# Reshaping a minibinder against an excisionase-family protein

The target was an excisionase-family DNA binding domain protein from Nakamurella, or possibly one domain of it.

Target sequence: MEAIEAPATTITAKEDTSPKLLLRIEEAAEQLGIGRSLMYRLVLSGAIESVRLGRLRRIPAECLGEHVRRLRDEARSTQVK

Starting binder sequence: SREKILKRIKELIKTMSEEVASLFFYLINEYISGKISSKKFLDNLKIILEFFREDMEDKKNYSDKDKKIYKLAEEYVQQ

This is the structural model for those sequences.
């Protein structure tokens, strides 16, 4: 019974749907659709969290979603009457 | 001293129009204007250095001025 275990197929599936969890600054900027300069300002202001990974610094992808949710909340609160 | 290092960074960024220079210009102005504390300024420099180190190792297109600003910022943090 050998037909089911195809590690190469598993690797291919991971490549199709595996978003990075910890992003470089330019990757995070691209996901938000903004320039690198603005991305740096968001990180330095504390609006978006960054973390250390050994000698590297990365931006958790989850923090990008949280920022977008905050922007949506601000937009909705100005429409509440 | 940190004030001398800051002065040298400010002079260097006046000769640049690159993305790195604009980032340091922004951060220094926030600090000088009093919008951020010296602790926050120092913390932000450390964050920039951590991102910048990786970029320099991965990208060989960094100018001599970019490398000099990086070294000055490191000196500032180490004071």
């Amino acid at each position: 019974m050998e037909a089911i275990e195809a590690p190469a197929t598993t690797i291919t599936a991971k490549e199709d749907t595996s978003p990075k969890l910890l992003l470089r600054i330019e990757e995070a900027a691209e996901q938000l659709g903004i320039g690198r300069s603005l991305m740096y300002r968001l990180v330095l202001s504390g609006a978006i969290e960054s973390v250390r990974l050994g000698r590297l610094r990365r931006i958790p992808a989850e923090c990008l979603g949280e920022h977008v949710r905050r922007l949506r909340d601000e937009a909705r609160s100005t429409q509440v009457k | 001293s940190r004030e001398k290092i800051l002065k040298r960074i400010k002079e260097l960024i006046k000769t640049m129009s690159e993305e790195v220079a604009s980032l340091f210009f922004y951060l220094i102005n926030e600090y000088i204007s009093g919008k951020i504390s010296s602790k926050k300024f120092l913390d932000n420099l450390k964050i920039i250095l951590e991102f910048f180190r990786e970029d320099m190792e991965d990208k060989k297109n960094y100018s001599d001025k970019d490398k000099k600003i990086y070294k000055l910022a490191e000196e500032y943090v180490q004071q």

All structures and binding changes described here were computed by a model, not measured.

## Helix 3 and the surface around target Leu44

The first candidate combined Phe51Pro + Glu54Asp + Asp55Asn in the binder's third helix. In the starting design, the initial reference, Phe51 nestled among target Ile25, Tyr40, Ser50, Arg57 and Ile59. Glu54 formed a salt bridge with target Arg58, and Asp55 with target Arg36. With these replacements included, the binder was predicted to fall far short of the reference. It could not be placed reliably on the target. Proline removes the aromatic ring and interrupts helical hydrogen bonding, making it a natural suspect, though its effect was not isolated.

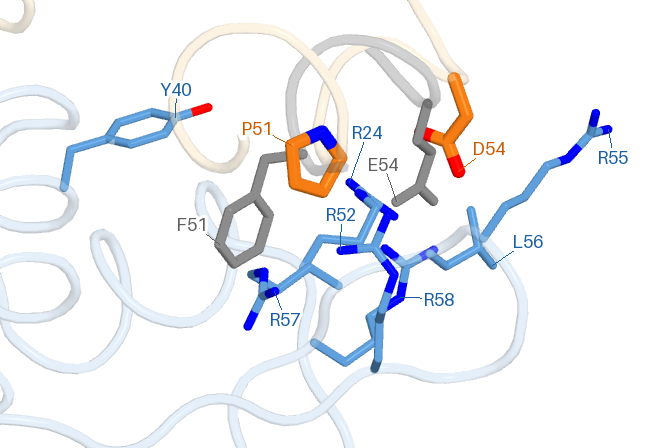
Phe51Pro and Glu54Asp, with old side chains gray, new ones orange and target residues blue, including Arg24, Tyr40, Arg57 and Arg58. Each close-up shows one of several predicted models, with close polar atoms joined by dashes; the discussion ignores those that don't recur across predictions.

Ile47Asp replaced a binder side chain resting against target Leu44 and Arg57. Predicted engagement of the target waned sharply. Again no trustworthy arrangement emerged. A carboxylate is costly to strip of water beside a leucine, which probably outweighed any attraction to the arginine.

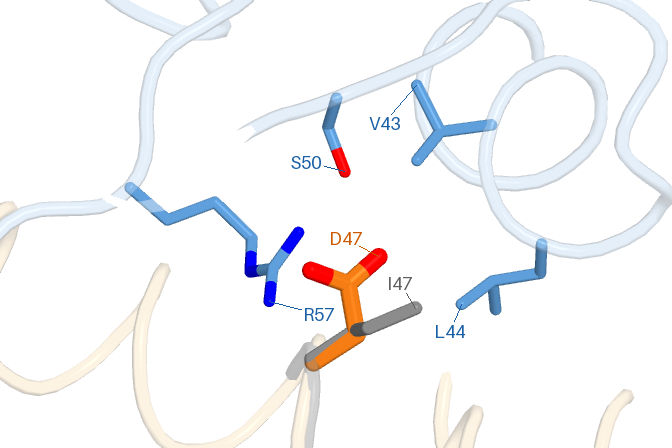
Ile47Asp laid onto the earlier design's pose, beside target Val43, Leu44, Ser50 and Arg57.

Asn44Arg changed a binder residue that leaned on target Leu44 and hydrogen-bonded to its backbone. The mutant was expected to bind less avidly than the reference. Arginine kept those interactions, and binder Asp58 gained a salt bridge to target Arg24, so the contacts did not explain the decline.

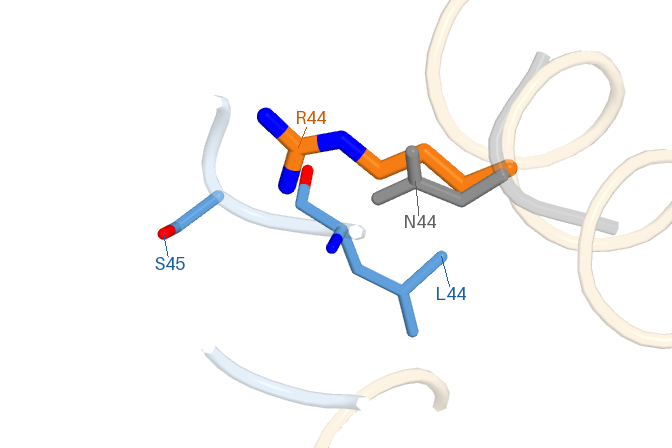
Binder Asn44Arg beside target Leu44 and Ser45.

## Helices 2 and 3 across the target's basic face

Glu19Ile, in helix 2, removed an acid that lay against target Arg36 and paired with its charge. The computed consequence was weakened binding. Isoleucine only grazed target Ser37, and a new contact between binder Leu27 and target Leu44 apparently did not make up for the lost salt bridge.

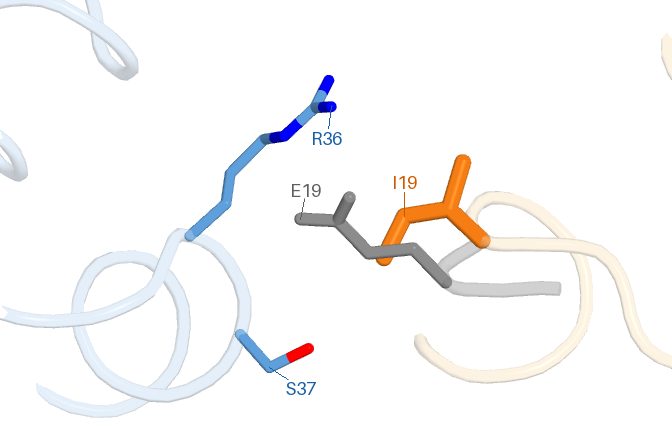
Glu19Ile with target Arg36 and Ser37.

Tyr26Trp + Phe51Met + Asp55Glu altered the tyrosine lying against target Arg41, the central phenylalanine and the aspartate paired with target Arg36. According to the prediction, this variant bound worse than the reference. Trp26 additionally reached target Leu44, and Glu55 kept the salt bridge while remaining near target Glu26. Met51, however, lost touch with target Ser50 and Ile59, and binder Glu50 no longer lay snugly against target Arg52 and Arg57. Looser packing may have contributed, but no single replacement could be blamed.

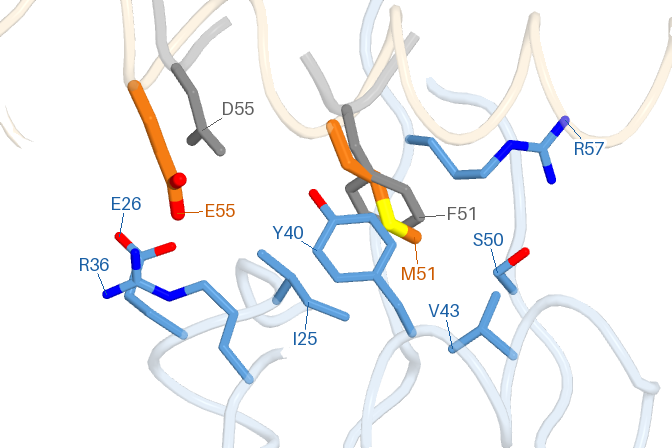
Phe51Met and Asp55Glu among target Ile25, Glu26, Arg36, Tyr40, Ser50 and Arg57.

Next came Leu23Gly + Glu54Asp + Glu57Ile. Binder Leu23 had rested on target Tyr40, Glu54 had met target Arg24, Leu56 and Arg58, and Glu57 had paired with target Arg55. Carrying this set, the binder was predicted to track the reference closely. Gly23 and Ile57 made only glancing contacts, while Asp54 retained target Leu56 and Arg58. New helix 2 contacts may have compensated, including binder Ser22 against target Ser37 and binder Tyr26 against target Leu44. The starting design remained the reference.

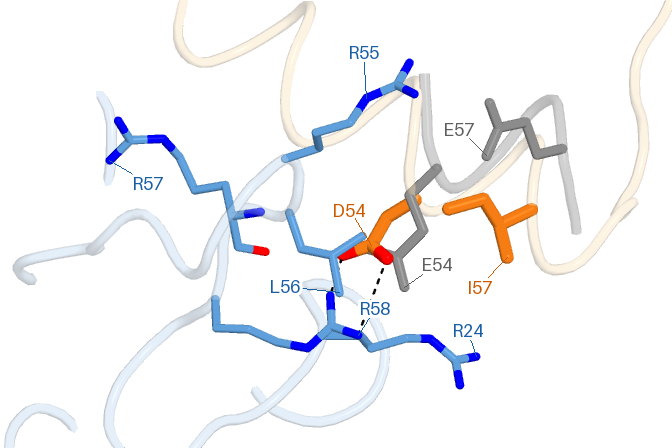
Glu54Asp and Glu57Ile with target Arg24, Arg55, Leu56, Arg57 and Arg58.

Tyr26Trp + Asn44Ser + Lys59His changed the binder's contacts with target Arg41 and Leu44, along with a loop lysine near target Arg36. Modelled engagement of the target intensified, and this candidate became the reference. Trp26 spanned target Arg41 and Leu44, Ser44 still touched that leucine without the backbone hydrogen bond, and His59 had no lasting partner. Binder Glu19 gained a hydrogen bond to the backbone of target Arg36, and binder Asp58 a salt bridge to target Arg24. The broader ring and the relief of charge repulsion were both plausible contributors, but could not be separated.

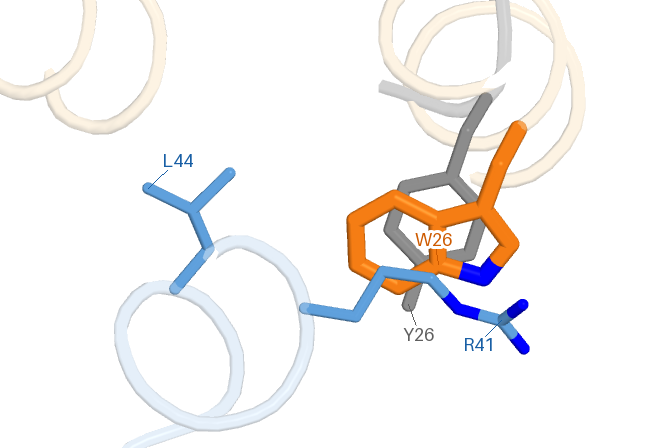
Tyr26Trp with target Arg41 and Leu44.

On this new background, Ser44Leu + Glu54Arg + Asp58Arg replaced the serine beside target Leu44 and the acids paired with target Arg24, of which Glu54 also held target Arg58. The mutant was expected to bind far less avidly than the reference. The new leucine kept the serine's contact and binder Arg54 found target Glu26, but binder Arg54 and Arg58 now faced target Arg24 and Arg36, respectively. Binder Asp55 also lost its salt bridge. Reversing charges against such an arginine-rich surface probably turned attraction into repulsion.

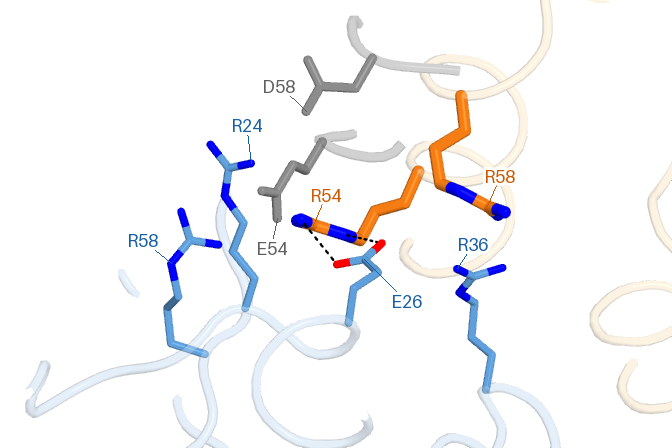
Glu54Arg and Asp58Arg near target Arg24, Glu26, Arg36 and Arg58, with the old binder laid onto the new pose.

## In and around the hydrophobic patch

In Ile48Leu + Phe51Met + His59Asp, the outgoing isoleucine had touched target Tyr40 and Leu44, the phenylalanine target Ile25, Tyr40, Arg57 and Ile59, and the histidine nothing consistently. The predicted consequence was greatly weakened binding. Leu48 kept the same partners, whereas Met51 traded target Ile59 for Val43 and Leu44. Binder Ser44 lost its contact, and binder Glu19 its hydrogen bond. A flexible methionine may substitute poorly for a flat ring here, although it was never tried alone.

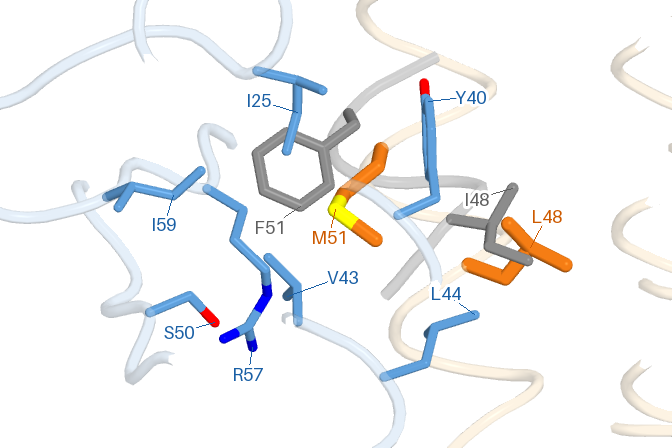
Phe51Met and Ile48Leu among target Ile25, Tyr40, Val43, Leu44, Arg57 and Ile59.

Lys40Gly removed a binder side chain that hydrogen-bonded to the backbone of target Leu44. By the prediction, the variant bound about as well as the reference, and it was not carried forward. Glycine made no persistent contact, suggesting that the bond was worth little, as is common when water can take its place.

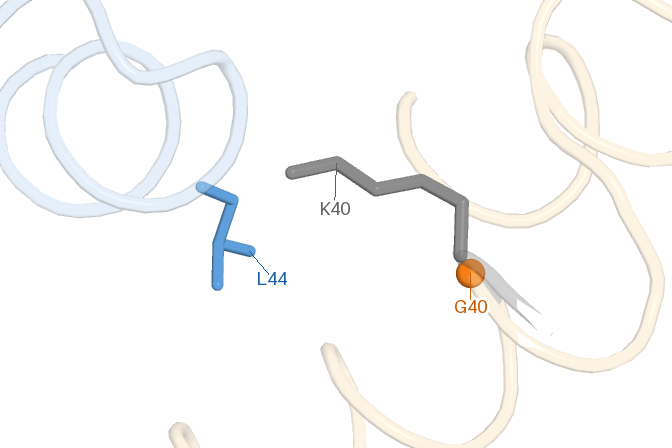
Binder Lys40Gly with target Leu44.

Phe52Trp enlarged a binder ring that only brushed target Tyr40. With tryptophan in place, predicted binding stayed close to that of the reference, which was retained. Binder Glu19 settled against target Arg36 and Ser37, but the larger ring still merely skimmed the tyrosine, probably too peripheral for extra bulk to matter.

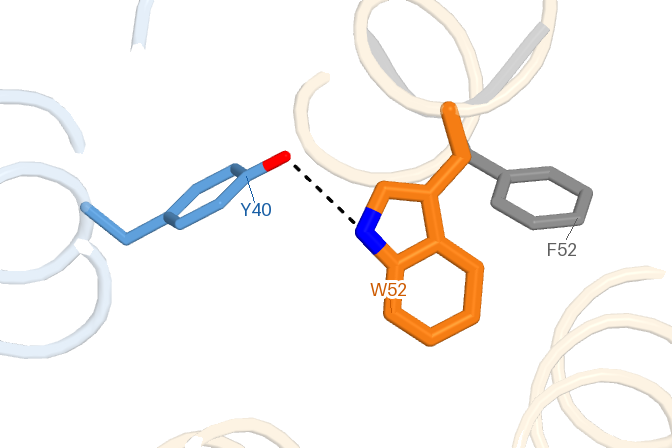
Phe52Trp beside target Tyr40.

Ile48Pro replaced the helix 3 residue lying across target Tyr40 and Leu44. Computed engagement fell steeply. Proline kept only the leucine contact, binder Ser44 lost its packing, and binder Glu19 and Lys40 lost their hydrogen bonds to the target backbone. A distorted helix would explain such widespread losses, which new contacts with target Ser45 and Arg55 did not offset.

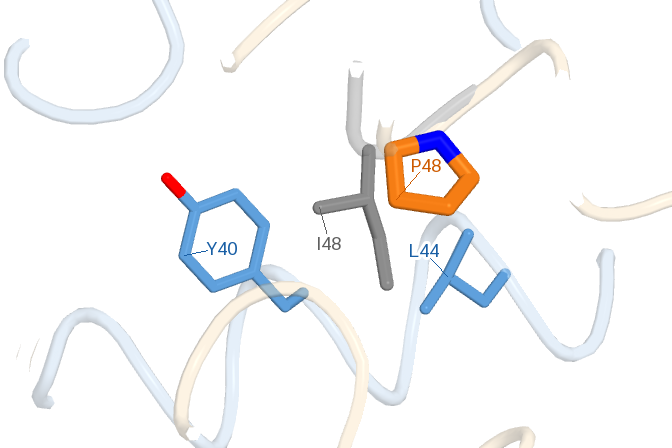
Ile48Pro with target Tyr40 and Leu44.

## The flank around target Arg36

Val20Asp put an acid at a helix 2 position that had no regular contact with the target. The mutant was expected to bind more avidly than the reference, and it took over that role. Asp20 found no consistent partner either, although binder Glu57 gained a salt bridge to target Arg55. Local contacts did not explain the gain; longer-range attraction to the basic surface was one possibility.

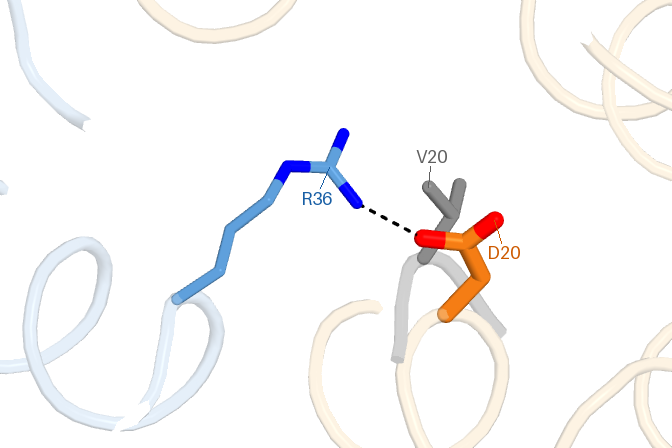
Val20Asp with target Arg36.

Ser44Gly + Arg53Tyr + Asp55Glu followed. In the new reference, binder Ser44 touched target Leu44, Arg53 had no stable partner, and Asp55 sat near target Glu26 without its earlier salt bridge. The modelled consequence was much weaker binding. Tyr53 lay against target Arg55 and hydrogen-bonded to it, and Glu55 paired with target Arg36. Yet Gly44 scarcely reached the leucine, and binder Lys40 and Tyr62 lost their hydrogen bonds. Glycine may have loosened the helix, though the other changes could share the blame.

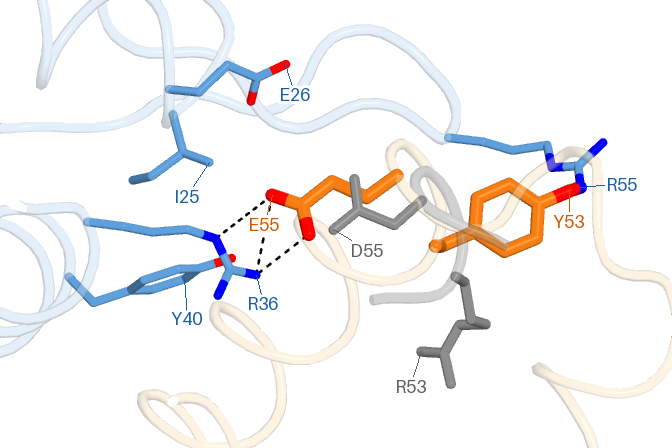
Asp55Glu and Arg53Tyr with target Ile25, Glu26, Arg36, Tyr40 and Arg55.

Asp55Glu was then tried alone, lengthening the acid near target Glu26. The prediction had this variant binding worse than the reference. Glu55 bridged to target Arg36 but stayed close to the target's glutamate, and binder Tyr62 again lost its hydrogen bond to that arginine. The longer acid may have displaced a useful interaction without escaping the repulsion.

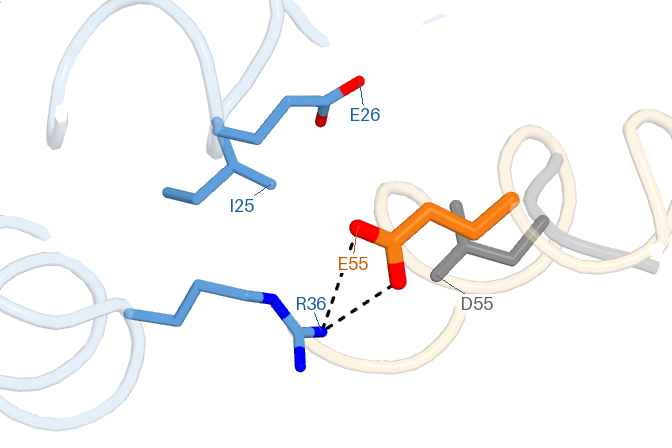
Asp55Glu with target Ile25, Glu26 and Arg36.

Leu23Gln introduced an amide where the binder's leucine rested on target Tyr40. With glutamine there, the binder was predicted to underperform the reference by a wide margin. The tyrosine contact survived, but the binder shifted, breaking the salt bridges from its Glu57 to target Arg55 and from its Lys60 to target Glu26. Since glycine had been tolerated here in an earlier combination, burying a polar group seemed a likelier problem than simply losing leucine.

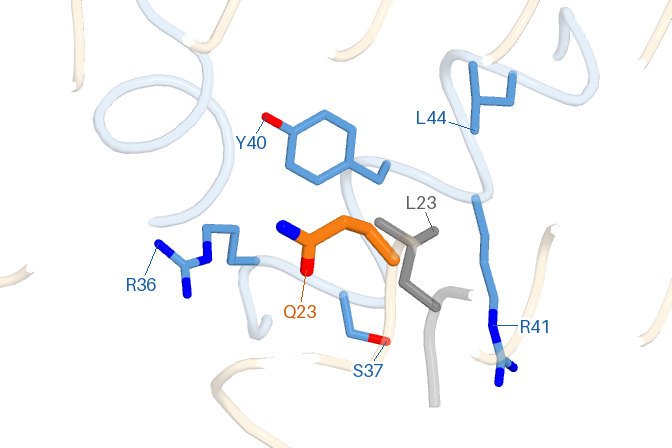
Leu23Gln among target Arg36, Ser37, Tyr40, Arg41 and Leu44.

Tyr62Arg replaced the binder's loop tyrosine, which hydrogen-bonded to target Arg36. Predicted engagement waned. Arg62 paired with target Glu26 but brought positive charge close to target Arg36, while binder Lys60 lost its own bridge to that glutamate. The net effect was probably an exchange of salt bridges, at the price of a hydrogen bond and some repulsion.

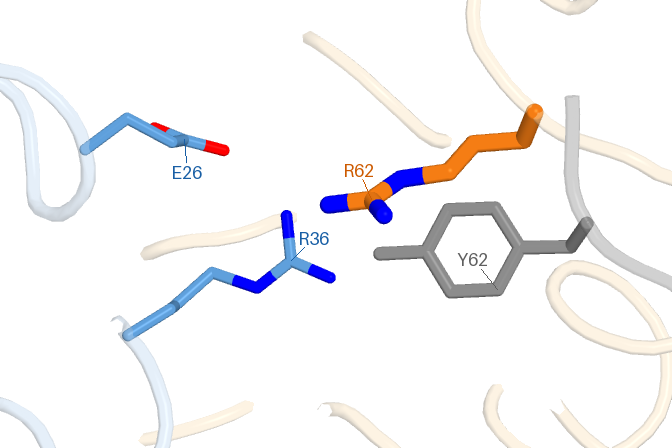
Tyr62Arg with target Glu26 and Arg36.

## The middle of helix 3

Ile47Tyr placed a ring where the binder's isoleucine met target Leu44 and Arg57. The mutant was expected to bind much less avidly than the reference. Tyrosine kept those partners, reached target Val43 and hydrogen-bonded to target Ser50. However, binder Lys40 lost its hydrogen bond, and binder Glu54 its bridge to target Arg24. The bulkier residue may have disturbed the seating of the helix despite its added contacts.

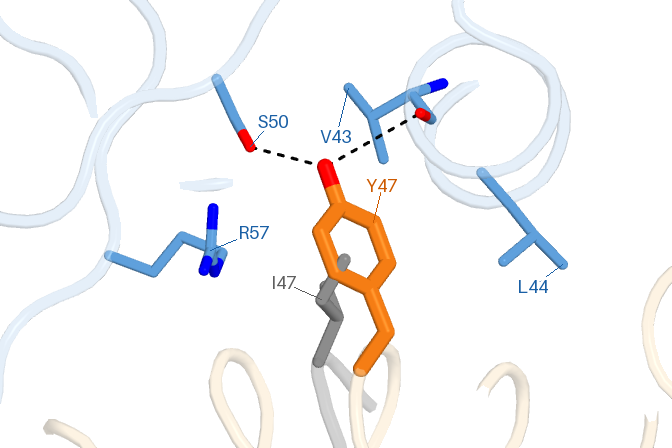
Ile47Tyr with target Val43, Leu44, Ser50 and Arg57.

Ser44Ile + Phe51Pro + Glu54Met changed the serine on target Leu44, the ring among target Ile25, Tyr40 and Arg57, and the acid bridging target Arg24 and Arg58. The computed consequence was severely weakened binding. The model found no dependable placement, so new contacts could not be read. A disrupted helix, a missing ring and lost charge pairing could all have contributed.

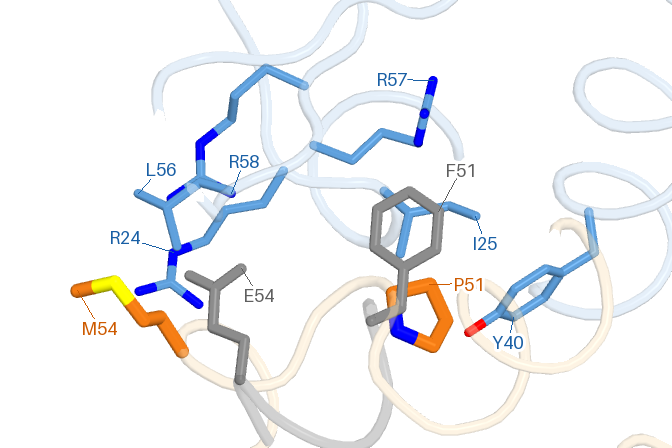
Phe51Pro and Glu54Met laid onto the earlier design's pose, with target Arg24, Ile25, Tyr40, Leu56, Arg57 and Arg58.

## The interface as a whole

The best design carried Val20Asp + Tyr26Trp + Asn44Ser + Lys59His. Its interface was modelled with confidence, and it was predicted to bind far better than the starting design.

Final binder sequence: SREKILKRIKELIKTMSEEDASLFFWLINEYISGKISSKKFLDSLKIILEFFREDMEDHKNYSDKDKKIYKLAEEYVQQ

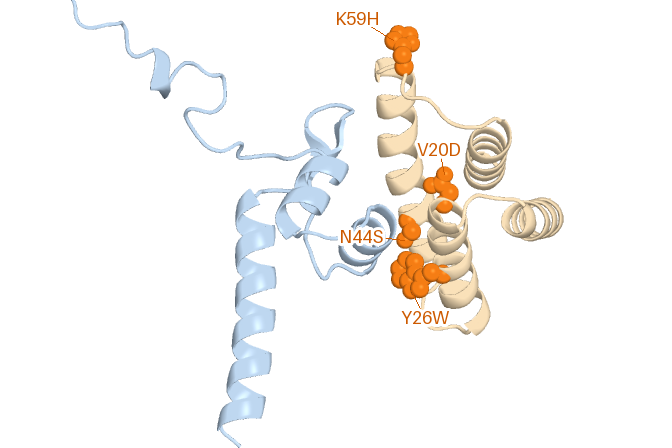
The final complex, with the target pale blue, the binder pale orange and the side chains that differ from the start as orange spheres.

The predictions favored a closely fitted hydrophobic center over target Ile25, Tyr40, Leu44 and the side chain of Arg57, supplied by binder Leu23, Ile47, Ile48 and Phe51. Position 47 did best with a moderately sized aliphatic residue, and every candidate that gave up the ring at 51 fared worse. Binder Trp26, across target Arg41 and Leu44, and a small Ser44 suited the edge, though their benefit appeared only together with His59.

Around that center, the predictions favored acids facing the target's arginines: binder Glu50 for Arg52 and Arg57, binder Glu54 for Arg24 and Arg58, binder Glu57 for Arg55, and binder Asp58 for Arg24. They also preferred acids at binder positions 19 and 20, the shorter aspartate at 55, and Tyr62 hydrogen-bonded to target Arg36. They disfavored proline in helix 3, charge or aromatic bulk at 47, a polar amide at 23, and added arginines facing the target's own. An extra salt bridge or hydrogen bond was no guarantee of better predicted binding when established contacts were lost along the way.